# Reading a Nanobody Interface on an Acidic Helical Target

The target is the Lysozyme inhibitor LprI N-terminal domain-containing protein from Burkholderiaceae; the stretch used here may be one domain of it. The binder is a nanobody, a single antibody domain that reaches its target mainly through three loops, CDR1, CDR2 and CDR3. Every structure and every outcome below is computed, not measured, so treat the effects as likely but untested.

Target sequence: MNEPRNHRVGRCLRLALIAAIAFGSVPAQAASFDCNRARLPDEKAICASRQLSELDVEMSVRFQMMMGLVAMGTRGDMGEEQQAWLSARKKCAANQTCLLAAYRQRIQTLKNEYAQLASRGPF

The site lies mostly on helices. One face is rich in acids: D77, E80, E81 and E113. Around them are greasier or aromatic residues, such as A84, W85 and L117, and some polar ones, such as T74 and Q116. A binder here has to deal with negative charge and also find something to bury.

Starting design: EVQLVESGGGLVQPGGSLRLSCAASGRAFFLYSMAWFRQAPGQEREFVAGISGSGYITLYADSVRGRFTNSRDNSKNTLYLQMNSLRAEDTAVYYCAAIRRARLSKRFKESNYDYWGQGTLVTVSS

In silico complex, binder last:
């Protein structure tokens, strides 16, 4: 009788191997913030949507790159604008249409500012 | 440096509307925070409305809040002031002004603004 040790170890190793394979899959964290600590309705909605999470990462990268290119006074203004934008995003709550529009509009603004900076040469 | 030219002033009845424009020329309009100031006869120039470099933050004097809307279109290098529900006390020369983008606290003070338009007259008469 292939009693409990070899059979149970074999089944446990297969289940553990299957669980380790499934557990070894790295879930992509697409958002720029820690989705494990998302508590607000807008944050949860962003983390649950691949599209919104990808837009959030794009927006965050574009913002941070601009912050590195501009003088301290402009960084102050842009920081205040970003905080105000985040507060407006919060008012969308989990509304997908509101969140999509907010991100697309913000990203377009950042793209336009970069294009103006790059086209006019050194500042 | 930037050059600023206001337009859209005129005569309007109380309760009417006007839209002012401020056309900017020169380098990199988006690097400037913008404001509207006004000066009535015999009065000091006063702050009316301010707007951040990207246009996302707007500020208003208490006397115009809810009636005036400040906006900008950086692709057209233009600042706008939509004035609704105009009153006799809104009669003034309106100036647009620019400062290099700066923290909010620096945007209320007339003396911080380096570039000014020539002004456009708004008359609200009954």
């Amino acid at each position: 009788m292939n009693e409990p040790r070899n059979h149970r170890v074999g089944r446990c190793l297969r289940l553990a191997l299957i669980a380790a394979i499934a557990f070894g899959s790295v879930p992509a964290q697409a958002a720029s913030f820690d989705c494990n600590r998302a508590r607000l309705p807008d944050e949860k909605a962003i983390c649950a949507s691949r599209q919104l999470s990808e837009l959030d990462v794009e927006m965050s990268v574009r913002f941070q790159m601009m912050m590195g290119l501009v003088a301290m006074g402009t960084r102050g203004d842009m920081g205040e604008e970003q905080q105000a934008w985040l507060s407006a995003r919060k008012k969308c709550a989990a509304n997908q249409t509101c969140l999509l529009a907010a991100y697309r509009q913000r990203i377009q603004t950042l793209k336009n500012e970069y294009a103006q900076l790059a086209s006019r040469g050194p500042f | 440096e930037v050059q600023l030219v206001e337009s859209g002033g005129g005569l309007v009845q109380p309760g009417g509307s006007l839209r002012l424009s401020c056309a900017a020329s020169g380098r990199a309009f988006f690097l400037y925070s913008m404001a509207w100031f006004r000066q009535a006869p015999g009065q000091e120039r006063e702050f009316v409305a301010g707007i951040s470099g990207s246009g996302y933050i707007t500020l208003y004097a208490d006397s115009v809040r809810g009636r005036f809307t400040n906006s900008r279109d950086n692709s057209k290098n233009t600042l706008y002031l939509q004035m609704n529900s105009l009153r006799a006390e809104d009669t003034a020369v309106y100036y647009c002004a620019a400062i290099r983008r700066a923290r909010l606290s620096k945007r209320f003070k007339e003396s911080n603004y380096d570039y000014w338009g020539q002004g456009t007259l708004v008359t609200v008469s009954s």

Residues are numbered sequentially along each chain. In the starting model, the binder's F30 in CDR1 rests against the target's E113, Q116 and L117. CDR2 gathers around the target's E81, and CDR3 brings arginines to the acids. Each candidate below changes the best design so far, and each question can be answered before reading on.

## CDR2 beside the acidic helix

What happens with S54A/I57E/R107K? In the starting design, S54 hydrogen-bonds to the target's E81 through both backbone and side chain. I57 lies against the target's E80, E81 and A84, while R107 in CDR3 forms salt bridges with D77 and E80.

Prediction: the candidate underperforms the starting design in silico, and the best design so far is unchanged. The model finds no reliable placement for the three new residues. A likely contributor is E57, which puts a negative charge where the target is already negative, but the three replacements are not separated here.

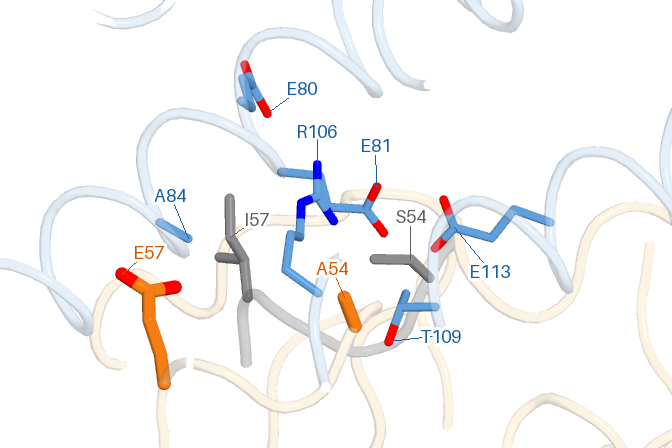
Close-up of S54A and I57E with the target's E80, E81, A84, R106, T109 and E113; the old side chains are gray, the new ones orange and the target's residues blue. Here and below, any dashes link polar atoms that lie close in one sampled model; the description keeps to bonds found in a majority of the models.

Can an arginine replace the tyrosine at position 56? Y56 sits against the target's E81, A84 and W85, a mix of acid, small residue and aromatic ring. Y56R offers E81 a positive charge but gives up the ring.

Prediction: Y56R falls far behind in silico and is not kept. No dependable pose emerges for R56. The probable reason is the loss of an aromatic side chain beside W85 and A84, which a possible charge pairing does not seem to repay.

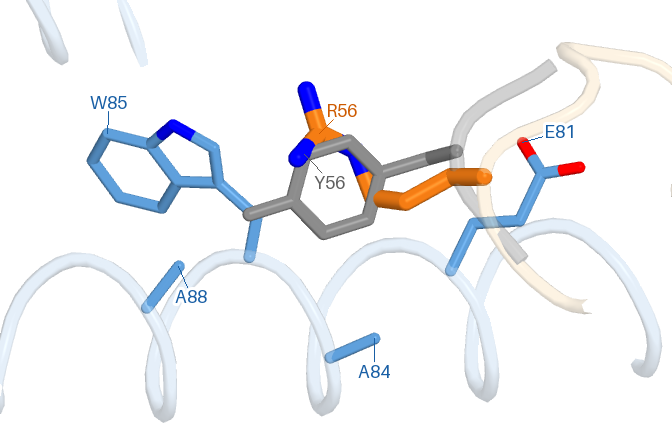
Close-up of Y56R with the target's E81, A84, W85 and A88.

## CDR1 joins CDR2 and CDR3

What if the ring at 56 grows while CDR1 changes too, as in R27G/A28L/Y56W? In the best design so far, R27 has no lasting contact, A28 only grazes the target's R120, and Y56 keeps its place against E81, A84 and W85.

Prediction: this candidate performs about level with the best design so far, which stays in place. W56 covers the same three target residues as Y56, L28 now rests on Q116 and R120, and G27 only grazes R120. Tryptophan is also aromatic, which probably explains why the contacts at 56 survive, though the mixture could hide small opposing effects.

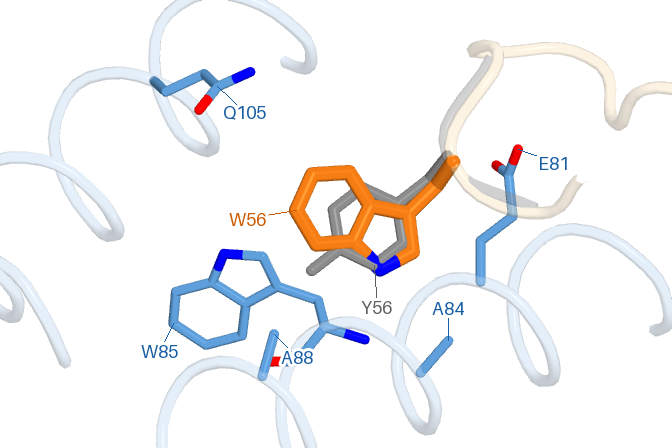
Close-up of Y56W with the target's E81, A84, W85, A88 and Q105.

How does A28L fare with two changes seen earlier, in A28L/S54A/R107K? A28 grazes the target's R120. S54 holds E81 with two kinds of hydrogen bond, and R107 bridges to D77 and E80, so two of the replacements appear to give something up.

Prediction: the candidate outperforms the starting design by a large margin in silico, and all three replacements are carried forward. L28 now lies against Q116 and R120, A54 keeps its backbone hydrogen bond to E81, and K107 keeps a salt bridge with D77 only. Nearby, the backbones of G55 and Y56 gain hydrogen bonds to E81, and Y56 reaches R106 but leaves A84; G53 keeps its backbone bond to D77 but loses the one to E81. Leucine's larger nonpolar surface may help, yet the credit belongs to the group.

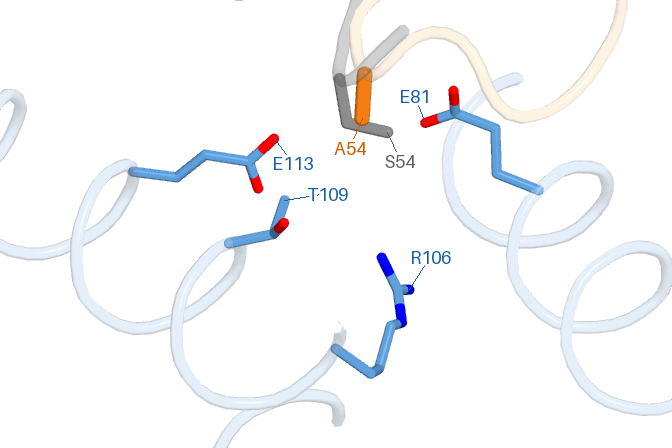
Close-up of S54A with the target's E81, R106, T109 and E113.

Now consider F30G/G53N/R103N, which touches all three loops. F30 rests on the target's E113, Q116 and L117, G53 makes a backbone hydrogen bond to D77, and R103 lies against G76.

Prediction: the candidate underperforms by a wide margin, and the best design so far stands. None of the three new residues has a trustworthy pose. Glycine has no side chain to replace the phenylalanine ring, so a lost hydrophobic contact is a reasonable suspect, though the shares of the three cannot be told apart.

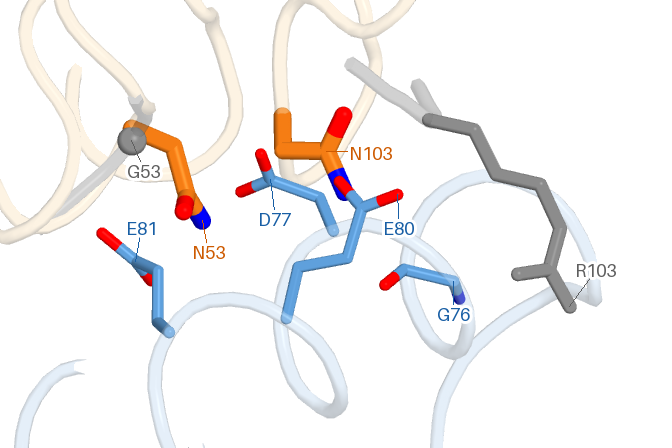
Close-up of R103N and G53N, laid onto the earlier design's pose, with the target's G76, D77, E80 and E81.

Would R27W/L28I/G55N suit the site better? R27 hydrogen-bonds to the target's S119, L28 covers Q116 and R120, and the backbone of G55 hydrogen-bonds to E81.

Prediction: in silico it does worse than the best design so far and is set aside. I28 keeps the contacts of L28, but W27 only skims R120 and N55 has no lasting contact. The backbone bond of G53 moves from D77 to E81, Y56 loses its backbone bond to E81, and R103 leaves G76. Fewer polar contacts around positions 27 and 55 may account for the drop, without showing which replacement matters most.

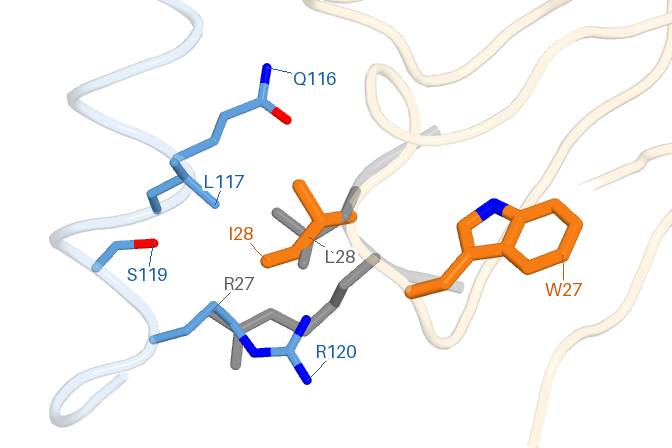
Close-up of L28I and R27W with the target's Q116, L117, S119 and R120.

What follows from L28T/G53Y/R101Y? L28 covers Q116 and R120, and G53 holds D77 through its backbone. R101 does the most: a backbone-to-backbone hydrogen bond with T74, contact with T74 and D77, and salt bridges with D77, E81 and E113.

Prediction: a steep loss in silico, so nothing is carried forward. The model gives no reliable position for any of the three. Tyrosine lacks arginine's positive charge, which plausibly hurts beside three acids, but the other two replacements may share the blame.

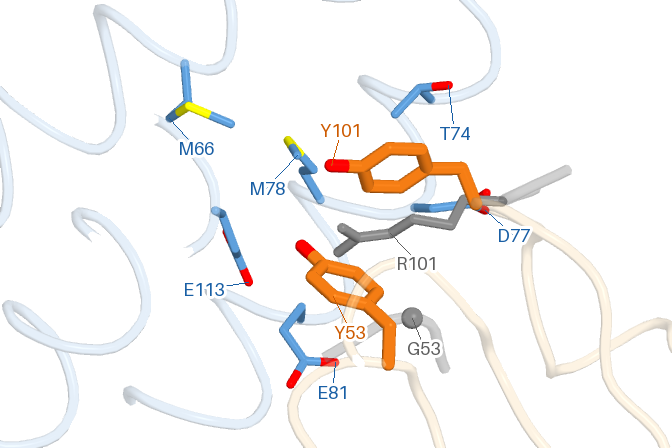
Close-up of R101Y and G53Y with the target's M66, T74, D77, M78, E81 and E113.

## CDR2 positions 52 and 54

S52 hydrogen-bonds to the target's E81 through its side chain and also rests against it. Does a larger, greasy side chain do the job in S52I?

Prediction: S52I far underperforms the best design so far, which is retained. I52 only skims D77 and E81. The backbones of G53, G55 and Y56 lose hydrogen bonds to D77, E81 and E81 respectively, while F29 gains one to Q116. Isoleucine's bulk probably disturbs this close-fitting stretch.

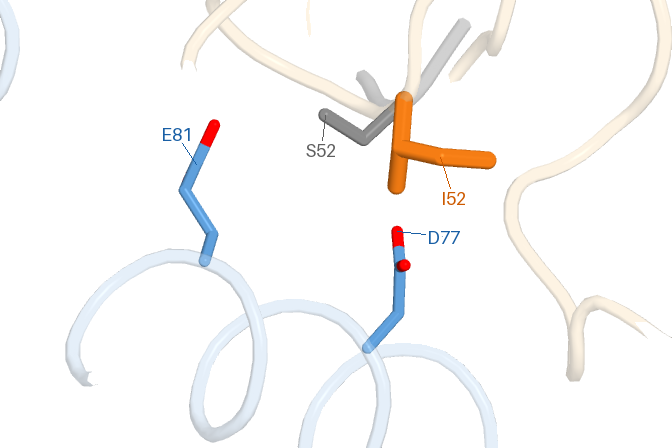
Close-up of S52I with the target's D77 and E81.

At position 54, alanine offers only a backbone hydrogen bond to the target's E81. Is A54E sensible, given that E81 and E113 are both nearby?

Prediction: yes, in the model. A54E outperforms the best design so far and is carried forward. E54 keeps the backbone bond, lies against E81 and E113, and forms a salt bridge with the target's R106. Its charge does sit near two acids, and other contacts shift: G53's backbone bond moves from D77 to E81, L104 loses its backbone bond to E80, and K107 loses its bridge to D77. The attraction to R106 likely outweighs the repulsion.

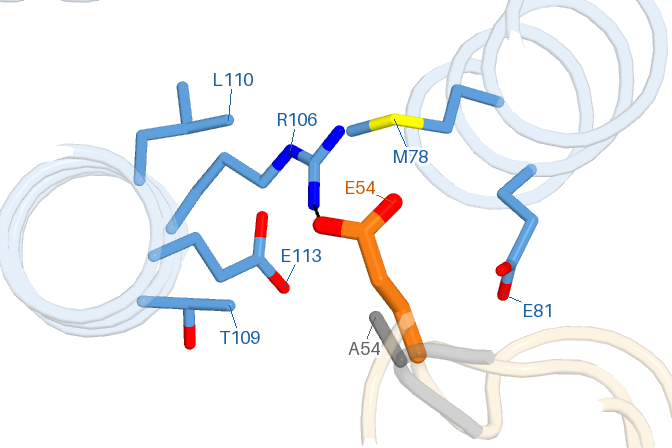
Close-up of A54E with the target's M78, E81, R106, T109, L110 and E113.

Could a small polar residue serve equally well there? E54S removes the salt bridge with R106, the contact with E81 and E113, and the nearby like charges.

Prediction: E54S is far worse in silico, and E54 stays. S54 hydrogen-bonds to E81 through backbone and side chain. G53 regains a backbone bond to D77, Y56 touches A84, and R101 pairs backbone to backbone with T74; but G55 and Y56 lose backbone bonds to E81, and Y56 leaves R106. Serine is uncharged and cannot replace the salt bridge, the likeliest reason for the fall.

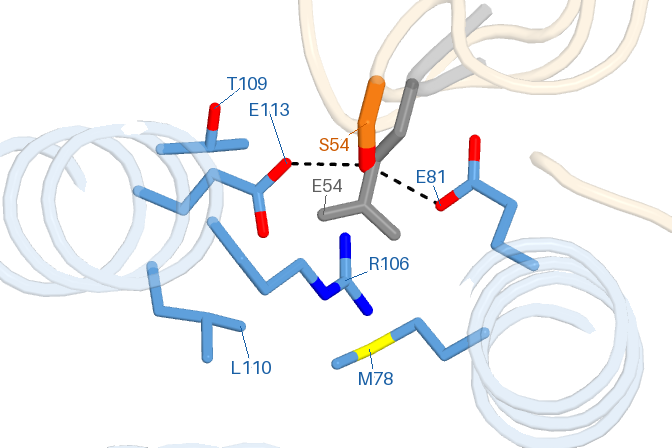
Close-up of E54S with the target's M78, E81, R106, T109, L110 and E113.

## The phenylalanines of CDR1

F29 only grazes the target's Q116. Does F29T, smaller and more polar, cost anything?

Prediction: it does. F29T underperforms the best design so far and is not adopted. The new contacts look favorable in part: T29 gains a backbone hydrogen bond to Q116, E54 touches T109, and R101 contacts D77 and bridges to it. Against that, R27 loses its bond to S119 and G55 its backbone bond to E81. These contacts do not clearly explain the result.

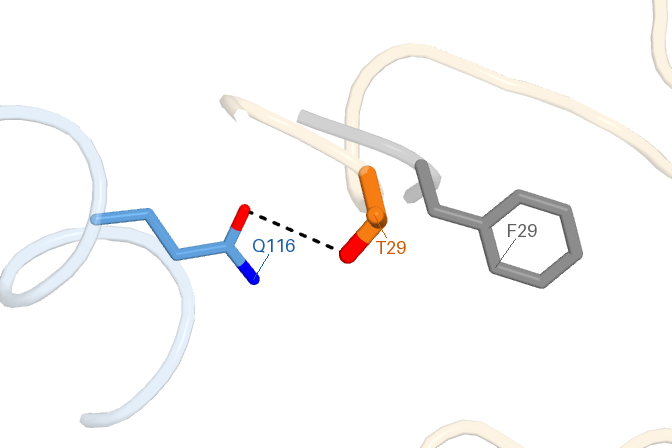
Close-up of F29T with the target's Q116.

Its neighbor F30 is far more engaged, resting on the target's M66, E113, Q116 and L117. What does F30N do alone?

Prediction: F30N falls far short in silico, leaving the best design so far as it was. N30 only skims E113 and Q116. R101 gains contact with D77 and salt bridges with D77 and E81, yet these do not rescue the candidate. Asparagine is smaller and polar, so it probably cannot replace the ring's contact with M66 and L117.

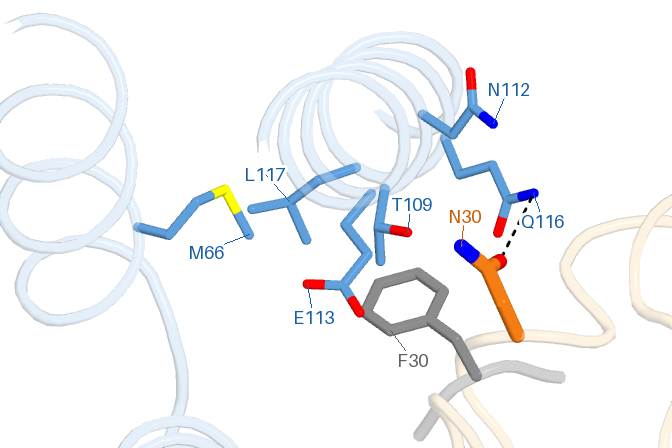
Close-up of F30N with the target's M66, T109, N112, E113, Q116 and L117.

## CDR2 and CDR3 around the acids

Position 52 returns with a smaller change. S52A removes the side-chain hydrogen bond to the target's E81 but adds no bulk. Is that bond essential?

Prediction: apparently not. S52A performs about the same as the best design so far, which remains in place. A52 still rests against E81. A small side chain seems to be enough here.

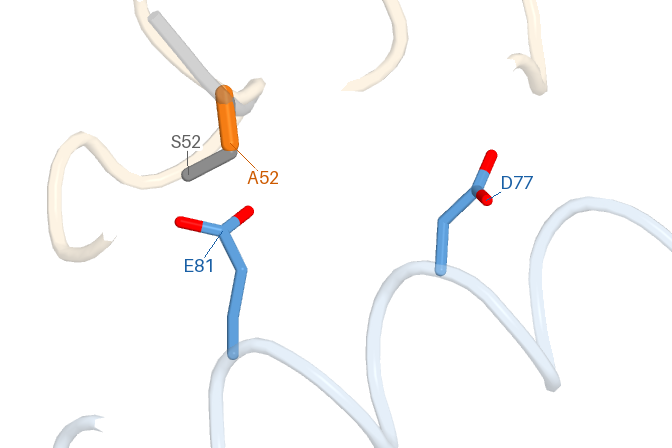
Close-up of S52A with the target's D77 and E81.

How do two aromatic rings fit in E54Y/G55F/R100S? E54 bridges to the target's R106 and lies against E81 and E113, G55 holds E81 through its backbone, and R100 only grazes T74.

Prediction: the candidate trails far behind, and none of it is kept. No reliable pose appears for the new residues. Tyrosine lacks the negative charge that pairs with R106, a probable part of the problem, with the effects of F55 and S100 left unresolved.

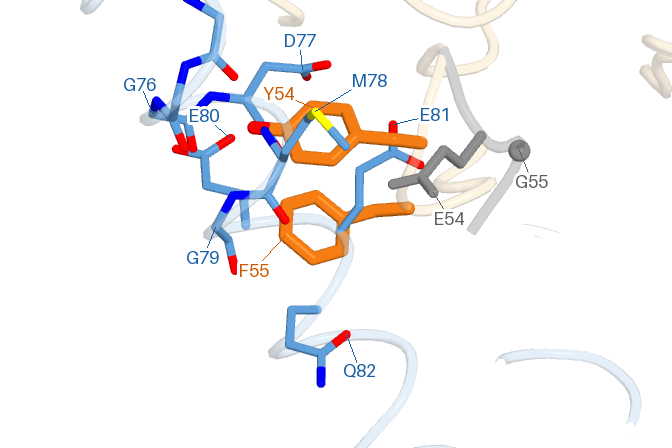
Close-up of E54Y and G55F, laid onto the earlier design's pose, with the target's T74, R75, G76, D77, M78, G79, E80, E81 and Q82.

Serine returns to position 54 in F29L/E54S/L104G. F29 and L104 only graze the target's Q116 and E80, while E54 has its salt bridge with R106 and its contacts with E81 and E113.

Prediction: a large drop in silico, with no replacement adopted. L29 and G104 touch the target as lightly as before. S54 hydrogen-bonds to E81 through its backbone and to E81 and E113 through its side chain; K107 regains its bridge to D77, and G53 loses its backbone bond to E81. Since E54S alone is also far worse, losing the charge near R106 is a likely cause, though the other two may add to it.

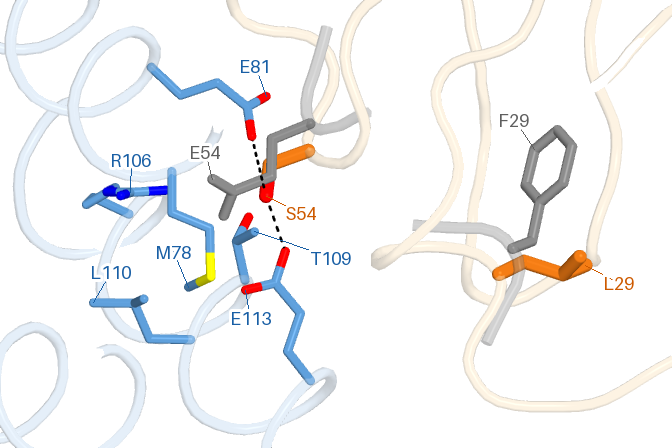
Close-up of E54S and F29L with the target's M78, E81, R106, T109, L110 and E113.

What about S33G/R100N/R103Y? S33 and R100 make only faint contact with the target's D77 and T74, but R103 forms a salt bridge with E80.

Prediction: the candidate underperforms heavily, and the best design so far holds. The model cannot place the new residues with confidence. Removing R103's positive charge near E80 is a plausible cause, but not an isolated one.

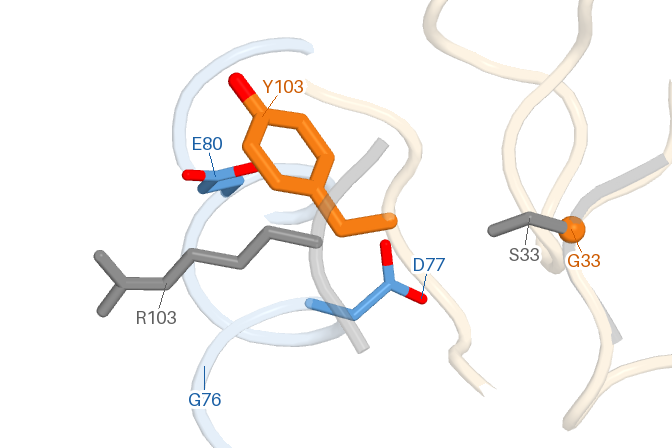
Close-up of R103Y and S33G, laid onto the earlier design's pose, with the target's G76, D77 and E80.

Does a ring help at the edge of CDR3? L104 only grazes the target's E80, and L104F makes it larger and aromatic.

Prediction: L104F is on a par with the best design so far, so the leucine stays. F104 skims D77 and E80, and R27 loses its hydrogen bond to S119. With so little contact before or after, a small effect is unsurprising.

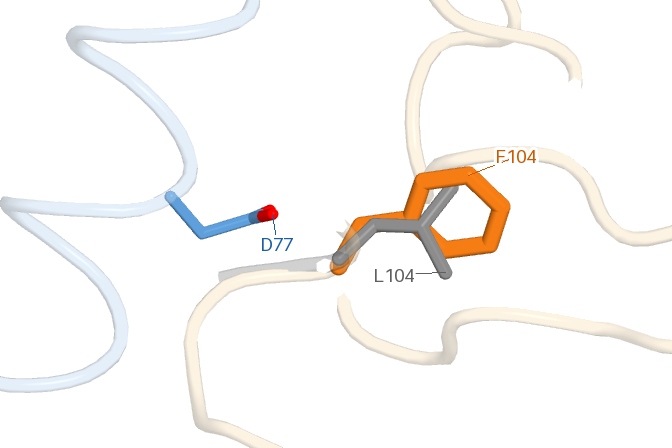
Close-up of L104F with the target's D77.

Last, consider G53I/I57D/R103S. G53 holds the target's E81 through its backbone, I57 lies against E80 and A84, and R103 bridges to E80.

Prediction: the candidate does far worse in silico, and the best design so far is unchanged. None of the new residues has a dependable pose. D57 adds negative charge beside E80 while S103 removes positive charge, so poorer charge matching is a fair inference, with I53 a possible contributor.

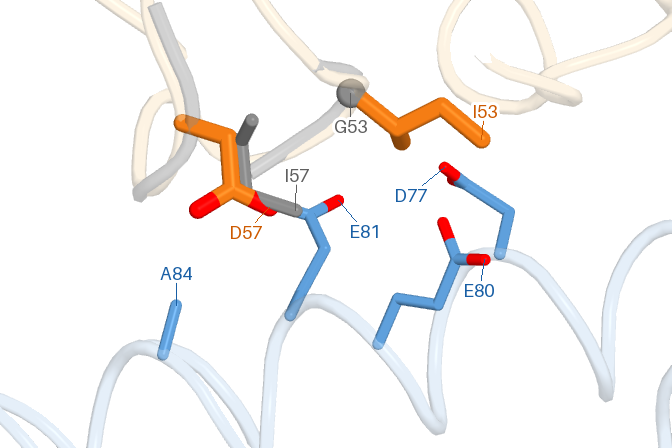
Close-up of I57D and G53I, laid onto the earlier design's pose, with the target's D77, E80, E81 and A84.

## The whole interface

The overall best is the starting design with A28L, S54E and R107K. It is predicted to be far better than the start, and its modelled interface is moderately confident.

Final design: EVQLVESGGGLVQPGGSLRLSCAASGRLFFLYSMAWFRQAPGQEREFVAGISGEGYITLYADSVRGRFTNSRDNSKNTLYLQMNSLRAEDTAVYYCAAIRRARLSKKFKESNYDYWGQGTLVTVSS

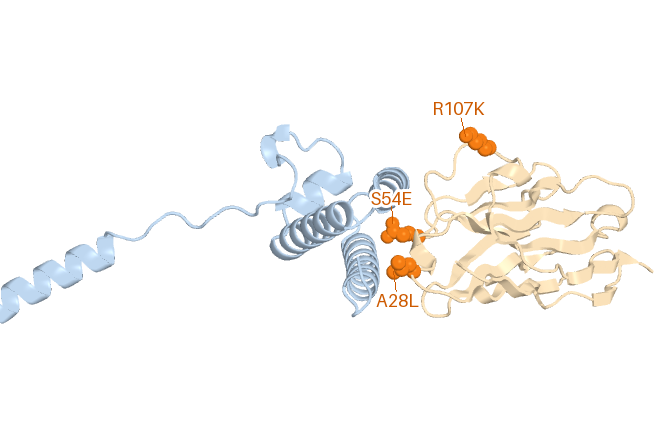
The whole final complex, with the target in pale blue, the binder in pale orange and the side chains that differ from the start as orange spheres.

## What this target wants from a binder

The predictions favor an aromatic anchor in CDR1. F30 covers the target's M66, E113, Q116 and L117; asparagine alone is far worse, and glycine fails in company. F29 also seems worth keeping, although its contacts do not show why. Leucine at 28 adds nonpolar contact, but it arrives with other replacements, so its own value is uncertain.

In CDR2, each position has its own need. Position 56 favors a ring: tyrosine works, tryptophan is tolerated in a mixed candidate, and arginine is far worse. Position 52 favors a small side chain, serine or alanine, over isoleucine. Position 54 favors glutamate, which can pair with the target's R106; alanine is predicted to be weaker, and serine far weaker. At 57, isoleucine is the safer choice, since both candidates with an acid there do poorly, though never with that change alone. G53 and G55 offer backbone hydrogen bonds, and every candidate that replaces either one underperforms, again always in combination.

In CDR3, positive charge suits the target's acids. R103 bridges to E80 in the final model, and candidates without it fall far behind, but other changes accompany each loss. R101 deserves similar caution: its contacts vary between models, and its only replacement is tested in a group. Lysine at 107 is acceptable within the winning combination. Position 104 tolerates leucine or phenylalanine.

What to avoid, then, is negative charge facing E80 and E81 without a positive partner, bulk at position 52, and the loss of the rings at 30 and 56. The broader lesson is that an acidic site does not call for positive charge everywhere: the predictions favor matching each side chain to its immediate neighbors.